The surface this binder covers on the C40 family peptidase from Levilactobacillus is largely nonpolar. A helix rich in leucine and alanine lies beside strands bearing aliphatic side chains, and an arginine and exposed backbone groups offer polar partners around them.

The target sequence is: MGGITPAGVDCSGLVYALHRALGYAIPRDAQDQFANGYPIAPEELVAGDLVFFAQDHGTGTIHHVGLYAGNGQMIHAPKPGKKVQLAPLTTTELAPEYAGARRFWQ

The starting design, an 89-residue minibinder, is: QAIDEFEAKQLLRLAFRLARGLNNLEDDEEEEELRELLEDVFRVILEILAEYFGDDFEFYLDEMKKRLKSPSMKAAIDEMFEEVEEERQ

Computed backbone of the complex, before any changes:
């Protein structure tokens, strides 16, 4: 597991680009996005919210972020060079690392 | 992949806002990568909505195209519509 790719950069870049297009200024990297966003409870999650994943079963360093698309799924850039795609929150390798959700708009 | 009506409405609102937002990106090298990422996000959203709305989605495609200035995004919508038409035959 030693090799860390800049997948977090591409995933947070997608989120940054989306928010910039919507007229919102947010931090560029995922850790700052997590630290500065408004926390969203699981029952309040709606399409457009950000979902984050972190080392140490979701309590450590943020390494991935996606855009919630409803029905337990997210839109994300899984790694550099791979296309943006839809993936489930609960049945992927990322599920044990779920760190929570954030919202910047409003 | 079955979203419910509430989620479909939220995703549809996001799609319309994103369509307007794509017009705000500059046509220069610095924003080209951002635009490509956003177009990919938009395409995935449209695929989800097309699956949910079925035959009714043509109306929403037409409304979204009216809000777009990007030729590449208009072309992507036309391609998606053609794929939906082929599946209905």
């Amino acid at each position: 597991m030693g090799g860390i790719t800049p997948a977090g950069v591409d995933c947070s870049g997608l989120v940054y680009a989306l928010h910039r297009a919507l007229g919102y200024a947010i931090p560029r990297d995922a850790q700052d996005q997590f630290a500065n966003g408004y926390p969203i409870a699981p029952e309040e999650l709606v399409a457009g919210d950000l979902v984050f994943f972190a080392q140490d079963h979701g309590t450590g360093t943020i390494h991935h972020v996606g855009l919630y698309a409803g029905n337990g799924q997210m839109i994300h850039a899984p790694k550099p060079g791979k296309k943006v795609q839809l993936a489930p929150l609960t049945t992927t390798e990322l599920a044990p690392e779920y760190a929570g959700a954030r919202r910047f708009w409003q | 992949q079955a979203i419910d009506e509430f989620e479909a409405k939220q995703l549809l609102r996001l799609a319309f806002r994103l369509a307007r937002g794509l017009n705000n990106l500059e046509d220069d090298e610095e924003e080209e990568e951002l635009r490509e990422l956003l177009e990919d996000v938009f395409r995935v959203i449209l695929e989800i909505l097309a699956e949910y709305f079925g035959d009714d989605f043509e109306f929403y495609l037409d409304e979204m195209k009216k809000r777009l200035k990007s030729p590449s995004m208009k072309a992507a919508i036309d391609e998606m519509f053609e794929e939906v038409e082929e599946e209905r035959q």

The binder's first helix reaches from target Val46, Ala47 and Gly70 to target Leu18 and Leu22, while its second covers target Leu14, Ala17, Ile75, Val84 and Leu86. Each mutant is made from the current lead, initially the starting design, and compared with it. All structures and outcomes here are computed predictions, unverified by measurement.

## Mutant 1: position 2

Carrying alanine 2 to histidine, the binder is predicted to bind much as the current lead does. Both residues only graze target Asn71 from the binder's N-terminal loop, so the imidazole ring appears to add little. Alanine stays.

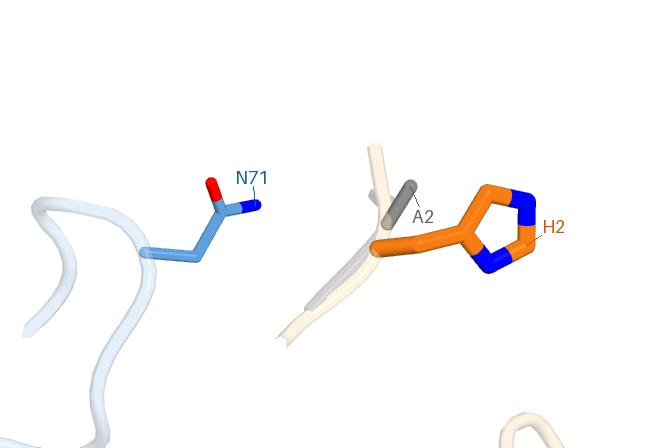
Alanine 2 to histidine by target Asn71, with the old side chain gray, the new one orange and the target blue. Only one of the repeated predictions is pictured each time, with dashes for its possible hydrogen bonds; only those that persist from model to model count as bonds in the text.

## Mutant 2: positions 2 and 7

If alanine 2 to glutamine and glutamate 7 to phenylalanine are introduced, binding is expected to be severely compromised. Binder Gln2 finds no lasting partner. In the first helix, Glu7 rests on target Gly70 and hydrogen-bonds to the backbone of target Asn71; Phe7 touches both but cannot make that bond. Nearby, binder Phe6 leaves target Val46 and binder Leu11 leaves target Ala47. Trading a polar anchor for a bulky ring may unsettle this end, though neither substitution is tested alone. The pair is dropped.

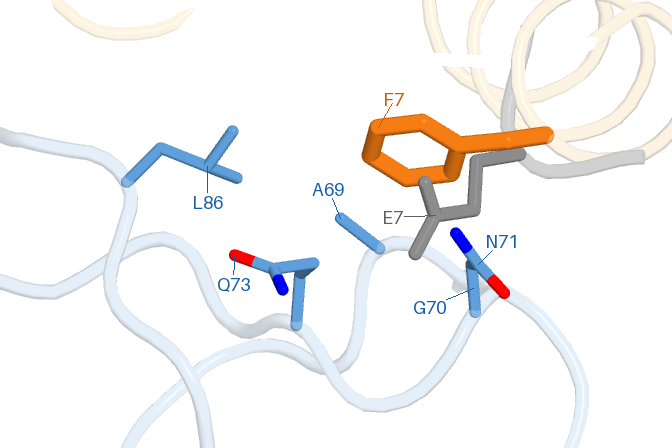
Glutamate 7 to phenylalanine near target Ala69, Gly70 and Asn71, with the old binder laid onto the new pose.

## Mutant 3: position 31

The mutant bearing glutamate 31 to glycine is predicted to match the current lead. This binder loop position gives up its salt bridge to target Arg20, but binder Glu30 takes it over, and binder Leu25 and Leu34 gain contacts with target Ala21 and Ile4, respectively. These adjustments may offset the loss. The lead is unchanged.

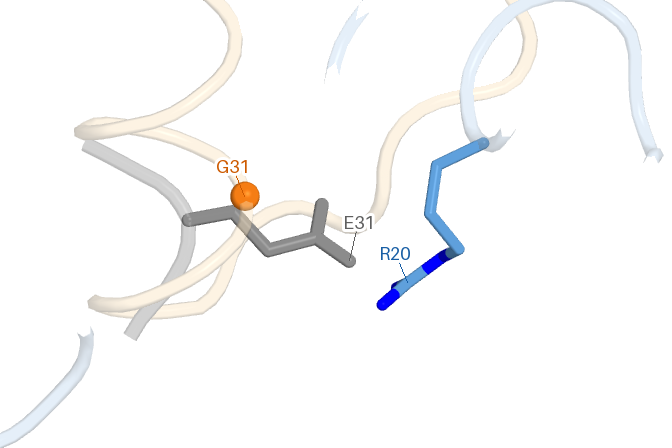
Glutamate 31 to glycine, with target Arg20.

## Mutant 4: positions 11 and 18

When leucine 11 to methionine and leucine 18 to lysine are modelled, the complex is greatly destabilized. In the lead's first helix, Leu11 covers target Ala47 and Ala69, and Leu18 meets the target's own Leu18. The mutant cannot be placed reliably on the target, so its contacts offer no explanation. The cost of burying lysine's charge is a plausible cause, but methionine may contribute. Both leucines stay.

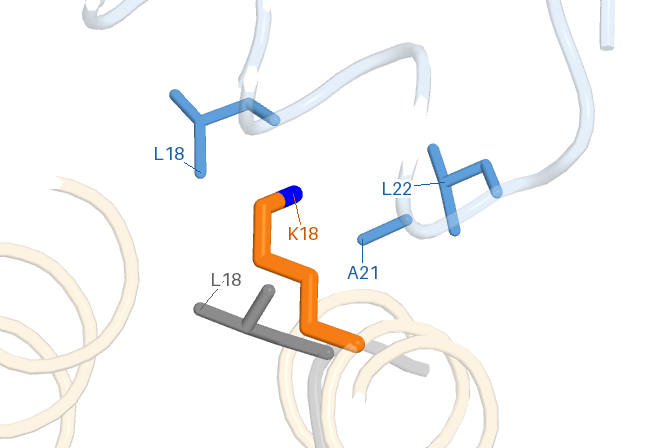
Leucine 18 to lysine, with target Leu18, Ala21 and Leu22.

## Mutant 5: positions 3 and 31

Carrying isoleucine 3 to valine and glutamate 31 to aspartate, the binder is predicted to be neither stronger nor weaker. Both substitutions shorten loop side chains. Binder Val3 only brushes target Gly70 and its neighbours, where isoleucine sits more closely, while binder Asp31 preserves the salt bridge to target Arg20. The trimming seems tolerated but is not adopted.

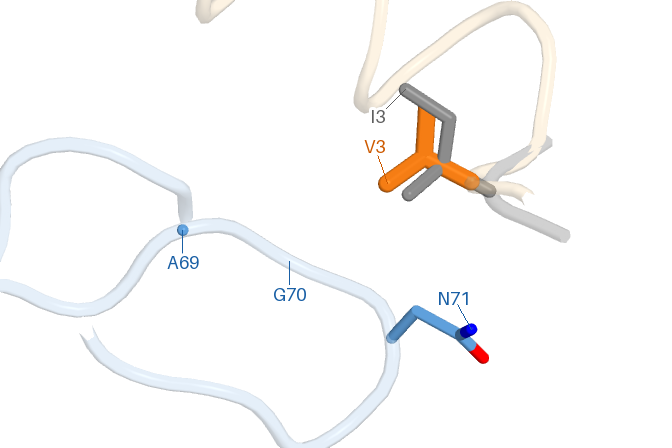
Isoleucine 3 to valine, with target Ala69, Gly70 and Asn71.

## Mutant 6: positions 2 and 44

If alanine 2 to histidine is combined with valine 44 to isoleucine, predicted binding is little affected. Binder His2 again skims target Asn71. In the second helix, Val44 lies against target Ile75 and Val84, and isoleucine's extra carbon extends that contact to target Gln85 and Leu86. The broader coverage brings no evident gain in this combination, and the lead stands.

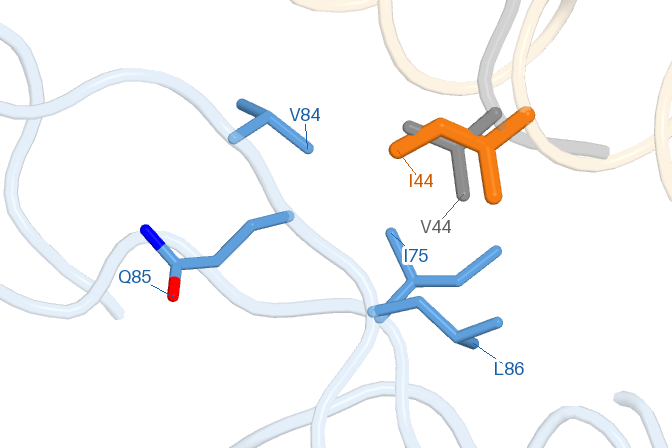
Valine 44 to isoleucine, with target Ile75, Val84, Gln85 and Leu86.

## Mutant 7: positions 37 and 44

With leucine 37 to histidine and valine 44 to alanine, the binder is expected to underperform the current lead. In the second helix, His37 settles against target Leu14, which leucine only grazes, while Ala44 keeps target Ile75 but loses target Val84. A polar ring on a nonpolar patch, thinner packing over the strands, or both could be responsible. Neither is kept.

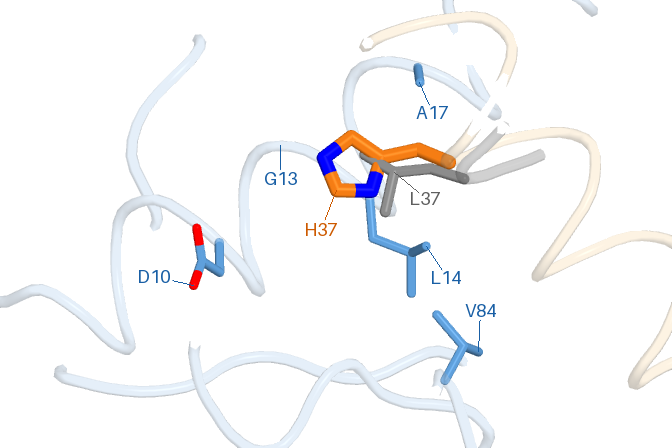
Leucine 37 to histidine, with target Asp10, Gly13, Leu14, Ala17 and Val84.

## Mutant 8: positions 18 and 38

When leucine 18 to lysine and leucine 38 to tyrosine are modelled, the complex is much less stable. Binder Lys18 still touches target Leu18. In the second helix, Tyr38 also keeps that partner but exchanges target Ala17 for Ala21, and binder Ile45 loses target Ile75. Charge and aromatic bulk may both fit poorly where two leucines meet the target's helix, though their effects cannot be separated. The pair is discarded.

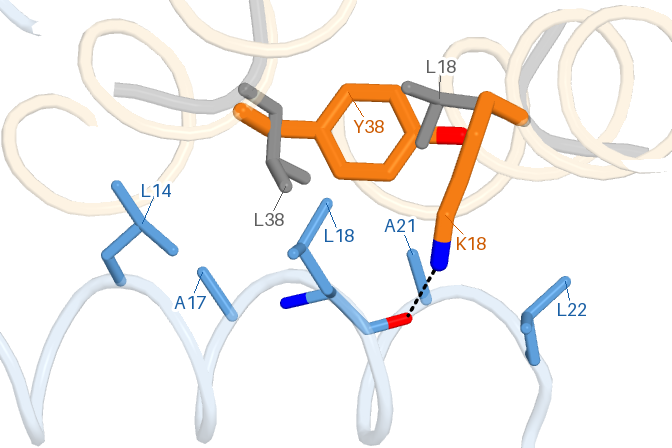
Leucine 38 to tyrosine and leucine 18 to lysine, with target Ala17, Leu18 and Ala21.

## Mutant 9: position 7

Carrying glutamate 7 to aspartate, the binder is predicted to bind more strongly than the current lead. Its side chain keeps the contact with target Gly70, but the hydrogen bond moves from the backbone of target Asn71 to that of target Ala47. Binder Asp7 and Gln10 both now rest against this alanine. Since the charge is unchanged, the gain likely comes from geometry, with a shorter, less flexible carboxylate suiting the target's loop. This mutant becomes the current lead.

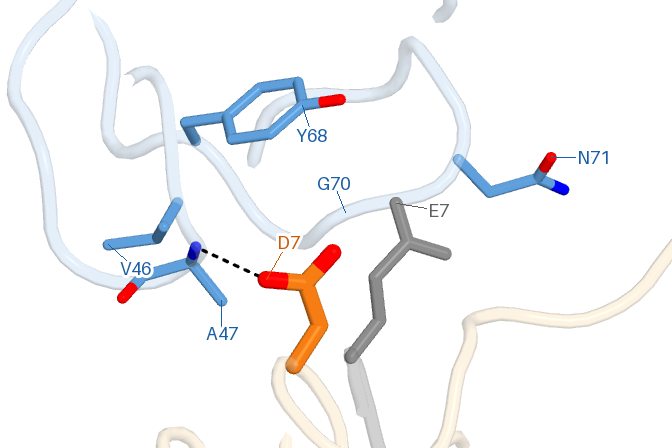
Glutamate 7 to aspartate, with target Ala47, Gly70 and Asn71.

## Mutant 10: position 14

If leucine 14 to methionine is introduced, binding is expected to stay about the same. From the binder's first helix, leucine touches target Leu22, and flexible methionine also reaches target Leu18 and Leu67. However, binder Gln10, Leu11 and Ile45 lose target Ala47, Ala69 and Ile75, respectively. Gains and losses appear to cancel, and leucine stays.

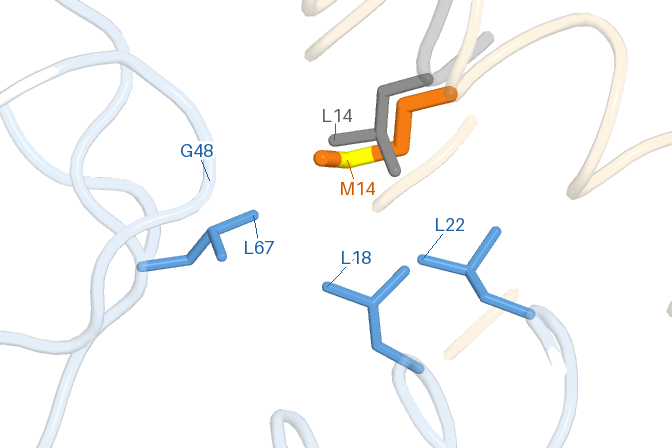
Leucine 14 to methionine, with target Leu18, Leu22, Gly48 and Leu67.

## Mutant 11: positions 23 and 44

The mutant bearing asparagine 23 to glutamate and valine 44 to isoleucine is predicted to outperform the current lead. Position 23, in the binder's first helix, has no persistent target contact in either form. Binder Val44 holds only target Ile75 in this lead, and Ile44 adds target Val84, Gln85 and Leu86. Fuller packing is an attractive explanation, but the same isoleucine brings no gain in mutant 6, so binder Asp7 or an indirect effect of Glu23 may matter. Both substitutions are carried forward.

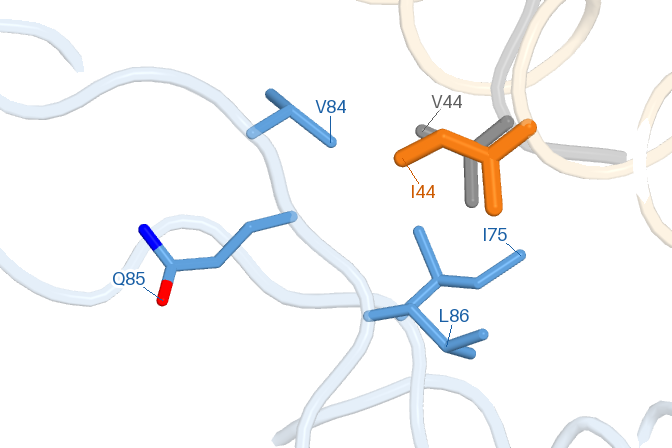
Valine 44 to isoleucine among target Ile75, Val84, Gln85 and Leu86.

## Mutant 12: positions 7 and 33

When aspartate 7 to arginine and glutamate 33 to serine are modelled, the complex is strongly destabilized. Binder Ser33 gains a contact with target Thr5 from the second helix, but Arg7 loses the hydrogen bond to target Ala47 and finds no stable alternative. Binder Ile3, Phe6 and Gln10 also lose contacts. The long, positive side chain is the likelier cause, as the losses cluster around it. The lead is retained.

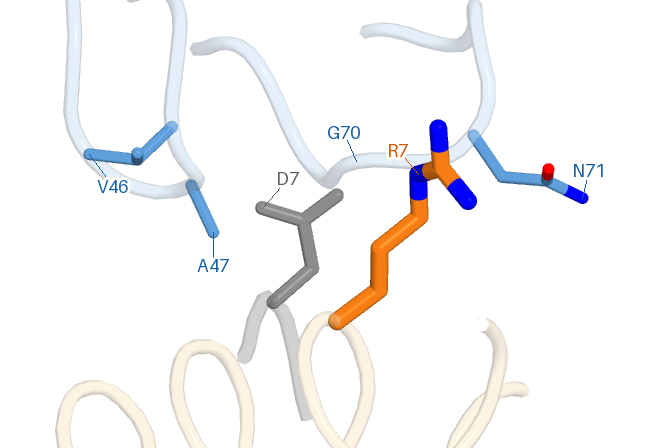
Aspartate 7 to arginine, with target Val46, Ala47, Gly70 and Asn71.

## Mutant 13: positions 18 and 41

Carrying leucine 18 to isoleucine and valine 41 to glycine, the binder is predicted to be weaker than the current lead. Binder Ile18 maintains contact with target Leu18. In the second helix, Val41 sits against target Leu14 and Ile75, whereas Gly41 scarcely reaches the surface. Glycine may leave a cavity and loosen the helix, although isoleucine's different branching could also carry a cost. Neither is adopted.

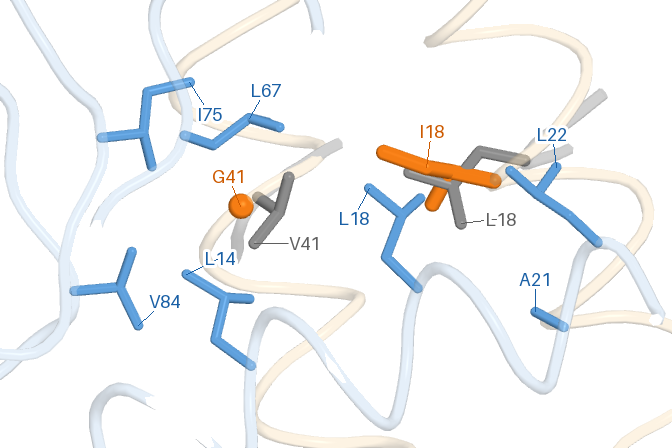
Valine 41 to glycine and leucine 18 to isoleucine, with target Leu14, Leu18, Ile75 and Val84.

## Mutant 14: position 7

If aspartate 7 to proline is introduced, binding is expected to be greatly weakened. Binder Pro7 keeps neither the hydrogen bond to target Ala47 nor any steady packing. Binder Ile3 leaves target Gly70 and Asn71, and binder Gln10 shifts from target Ala47 to Val46. This single substitution isolates the position's importance: proline removes the carboxylate and may also distort the first helix. Aspartate stays.

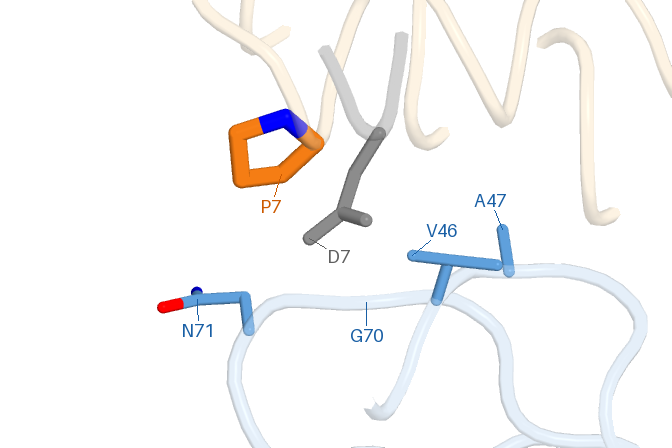
Aspartate 7 to proline, with target Val46, Ala47, Gly70 and Asn71.

## Mutant 15: positions 11 and 44

With leucine 11 to arginine and isoleucine 44 to valine, the binder is expected to fall far below the current lead. Binder Arg11 still touches target Ala47 and trades packing against target Ala69 for a hydrogen bond to its backbone. Meanwhile, binder Asp7 loses its bond to target Ala47, binder Ile3 disengages, and binder Val44 gives up target Val84 and Gln85. Because earlier leads accommodate that valine, disruption by arginine seems the larger problem. The pair is dropped.

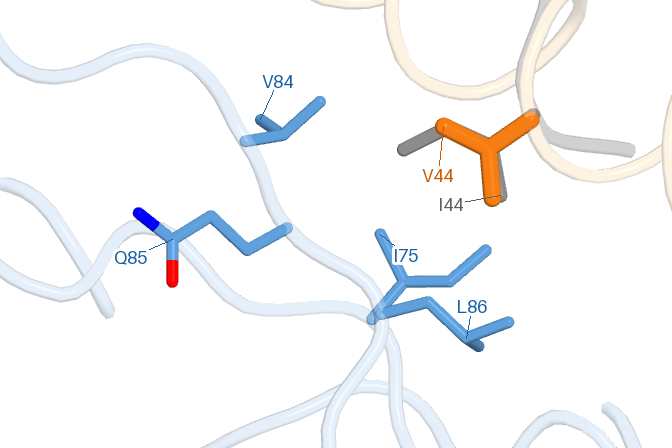
Isoleucine 44 to valine, with target Ile75, Val84, Gln85 and Leu86.

## Mutant 16: position 3

When isoleucine 3 to leucine is modelled, the complex is essentially unaffected. Either isomer lies against target Gly70 and Asn71, suggesting that branching matters little in this binder loop. A new hydrogen bond from the backbone of binder Ala2 to target Asn71 brings no clear advantage, and isoleucine stays.

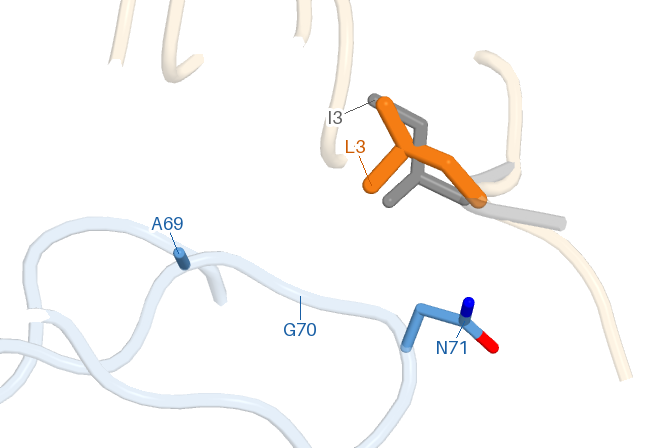
Isoleucine 3 to leucine, with target Ala69, Gly70 and Asn71.

## Mutant 17: position 88

Carrying arginine 88 to leucine, the binder is predicted to be on a par with the current lead. Neither side chain engages the target from the binder's fourth helix, which likely explains why removing the charge has so little effect. The lead stands.

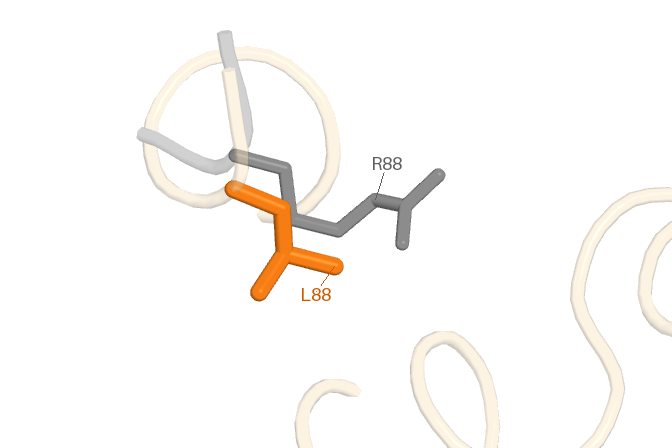
Arginine 88 to leucine, with no target residue near enough to be drawn.

## Mutant 18: positions 3 and 31

If isoleucine 3 to valine accompanies glutamate 31 to arginine, predicted binding is almost unchanged. Binder Val3 keeps target Gly70 but loses target Asn71. Binder Arg31 replaces a salt bridge with a like charge near target Arg20. The contacts do not explain why this is tolerated, though a loop open to water could soften the repulsion. Neither is kept.

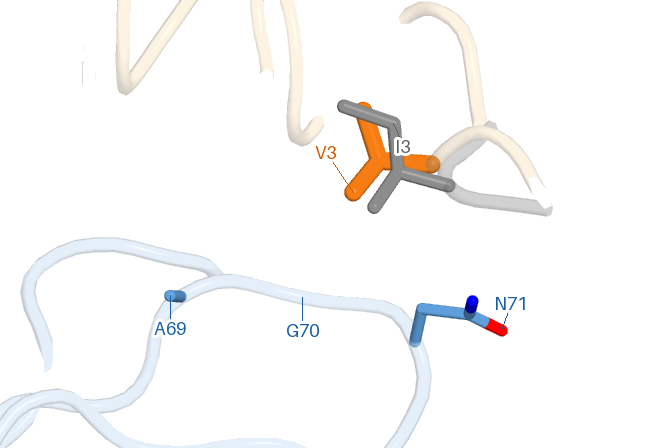
Isoleucine 3 to valine beside target Ala69, Gly70 and Asn71.

## Mutant 19: positions 34 and 37

The mutant bearing leucine 34 to glutamate and leucine 37 to alanine is predicted to bind better than the current lead. In the binder's second helix, Glu34 preserves leucine's contact with target Ala17 and adds a salt bridge to target Arg20. Binder Ala37 keeps target Val9 while releasing target Leu14. Glutamate may suit this boundary by pairing a nonpolar stem with a charged tip, and alanine may ease crowding, but neither is tested alone. Both are carried forward.

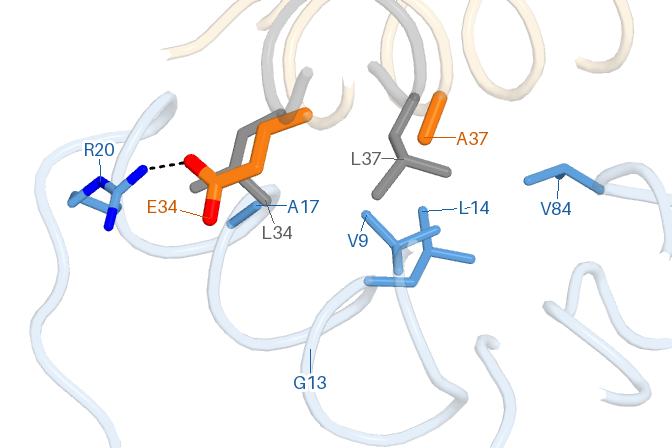
Leucine 37 to alanine and leucine 34 to glutamate, with target Val9, Leu14, Ala17 and Arg20.

## The final design and the target's preferences

Mutant 19 is the best design overall and is predicted to bind far better than the starting one. It combines glutamate 7 to aspartate, asparagine 23 to glutamate, leucine 34 to glutamate, leucine 37 to alanine and valine 44 to isoleucine.

Its sequence is: QAIDEFDAKQLLRLAFRLARGLENLEDDEEEEEEREALEDVFRIILEILAEYFGDDFEFYLDEMKKRLKSPSMKAAIDEMFEEVEEERQ

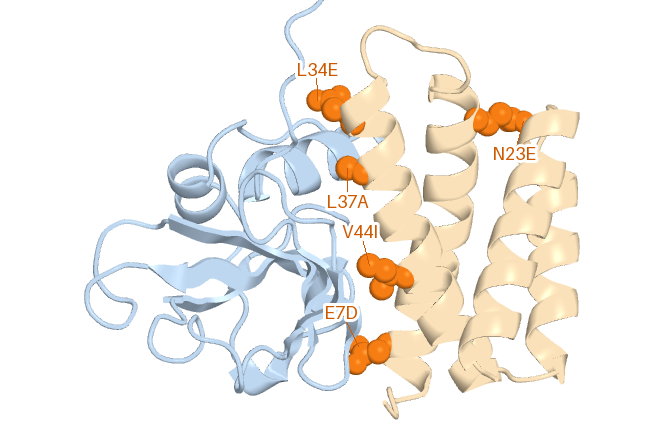
The final complex, with the target pale blue, the binder pale orange and side chains that differ from the start as orange spheres.

The predictions favor an aliphatic core on the binder: Leu11 against target Ala47 and Ala69, Leu18 and Leu38 against the target's helix, and Val41 against target Leu14 and Ile75. Binder Ile44 covers the strands more fully than valine, although its benefit is not established alone.

Around this core, they favor well-placed carboxylates. The clearest preference is for a short aspartate at binder position 7, hydrogen-bonded to the backbone of target Ala47. Binder Glu34, facing target Arg20, is favored in combination with a small Ala37. Binder positions 2, 3, 14, 31 and 88 tolerate the substitutions tried, so an added contact need not mean stronger predicted binding.

The predictions argue against proline at binder position 7. On the less direct evidence of paired substitutions, they also disfavor phenylalanine or arginine there, positive charge at 11 or 18, rings at 37 or 38, and shrinking 41 to glycine or 44 to alanine.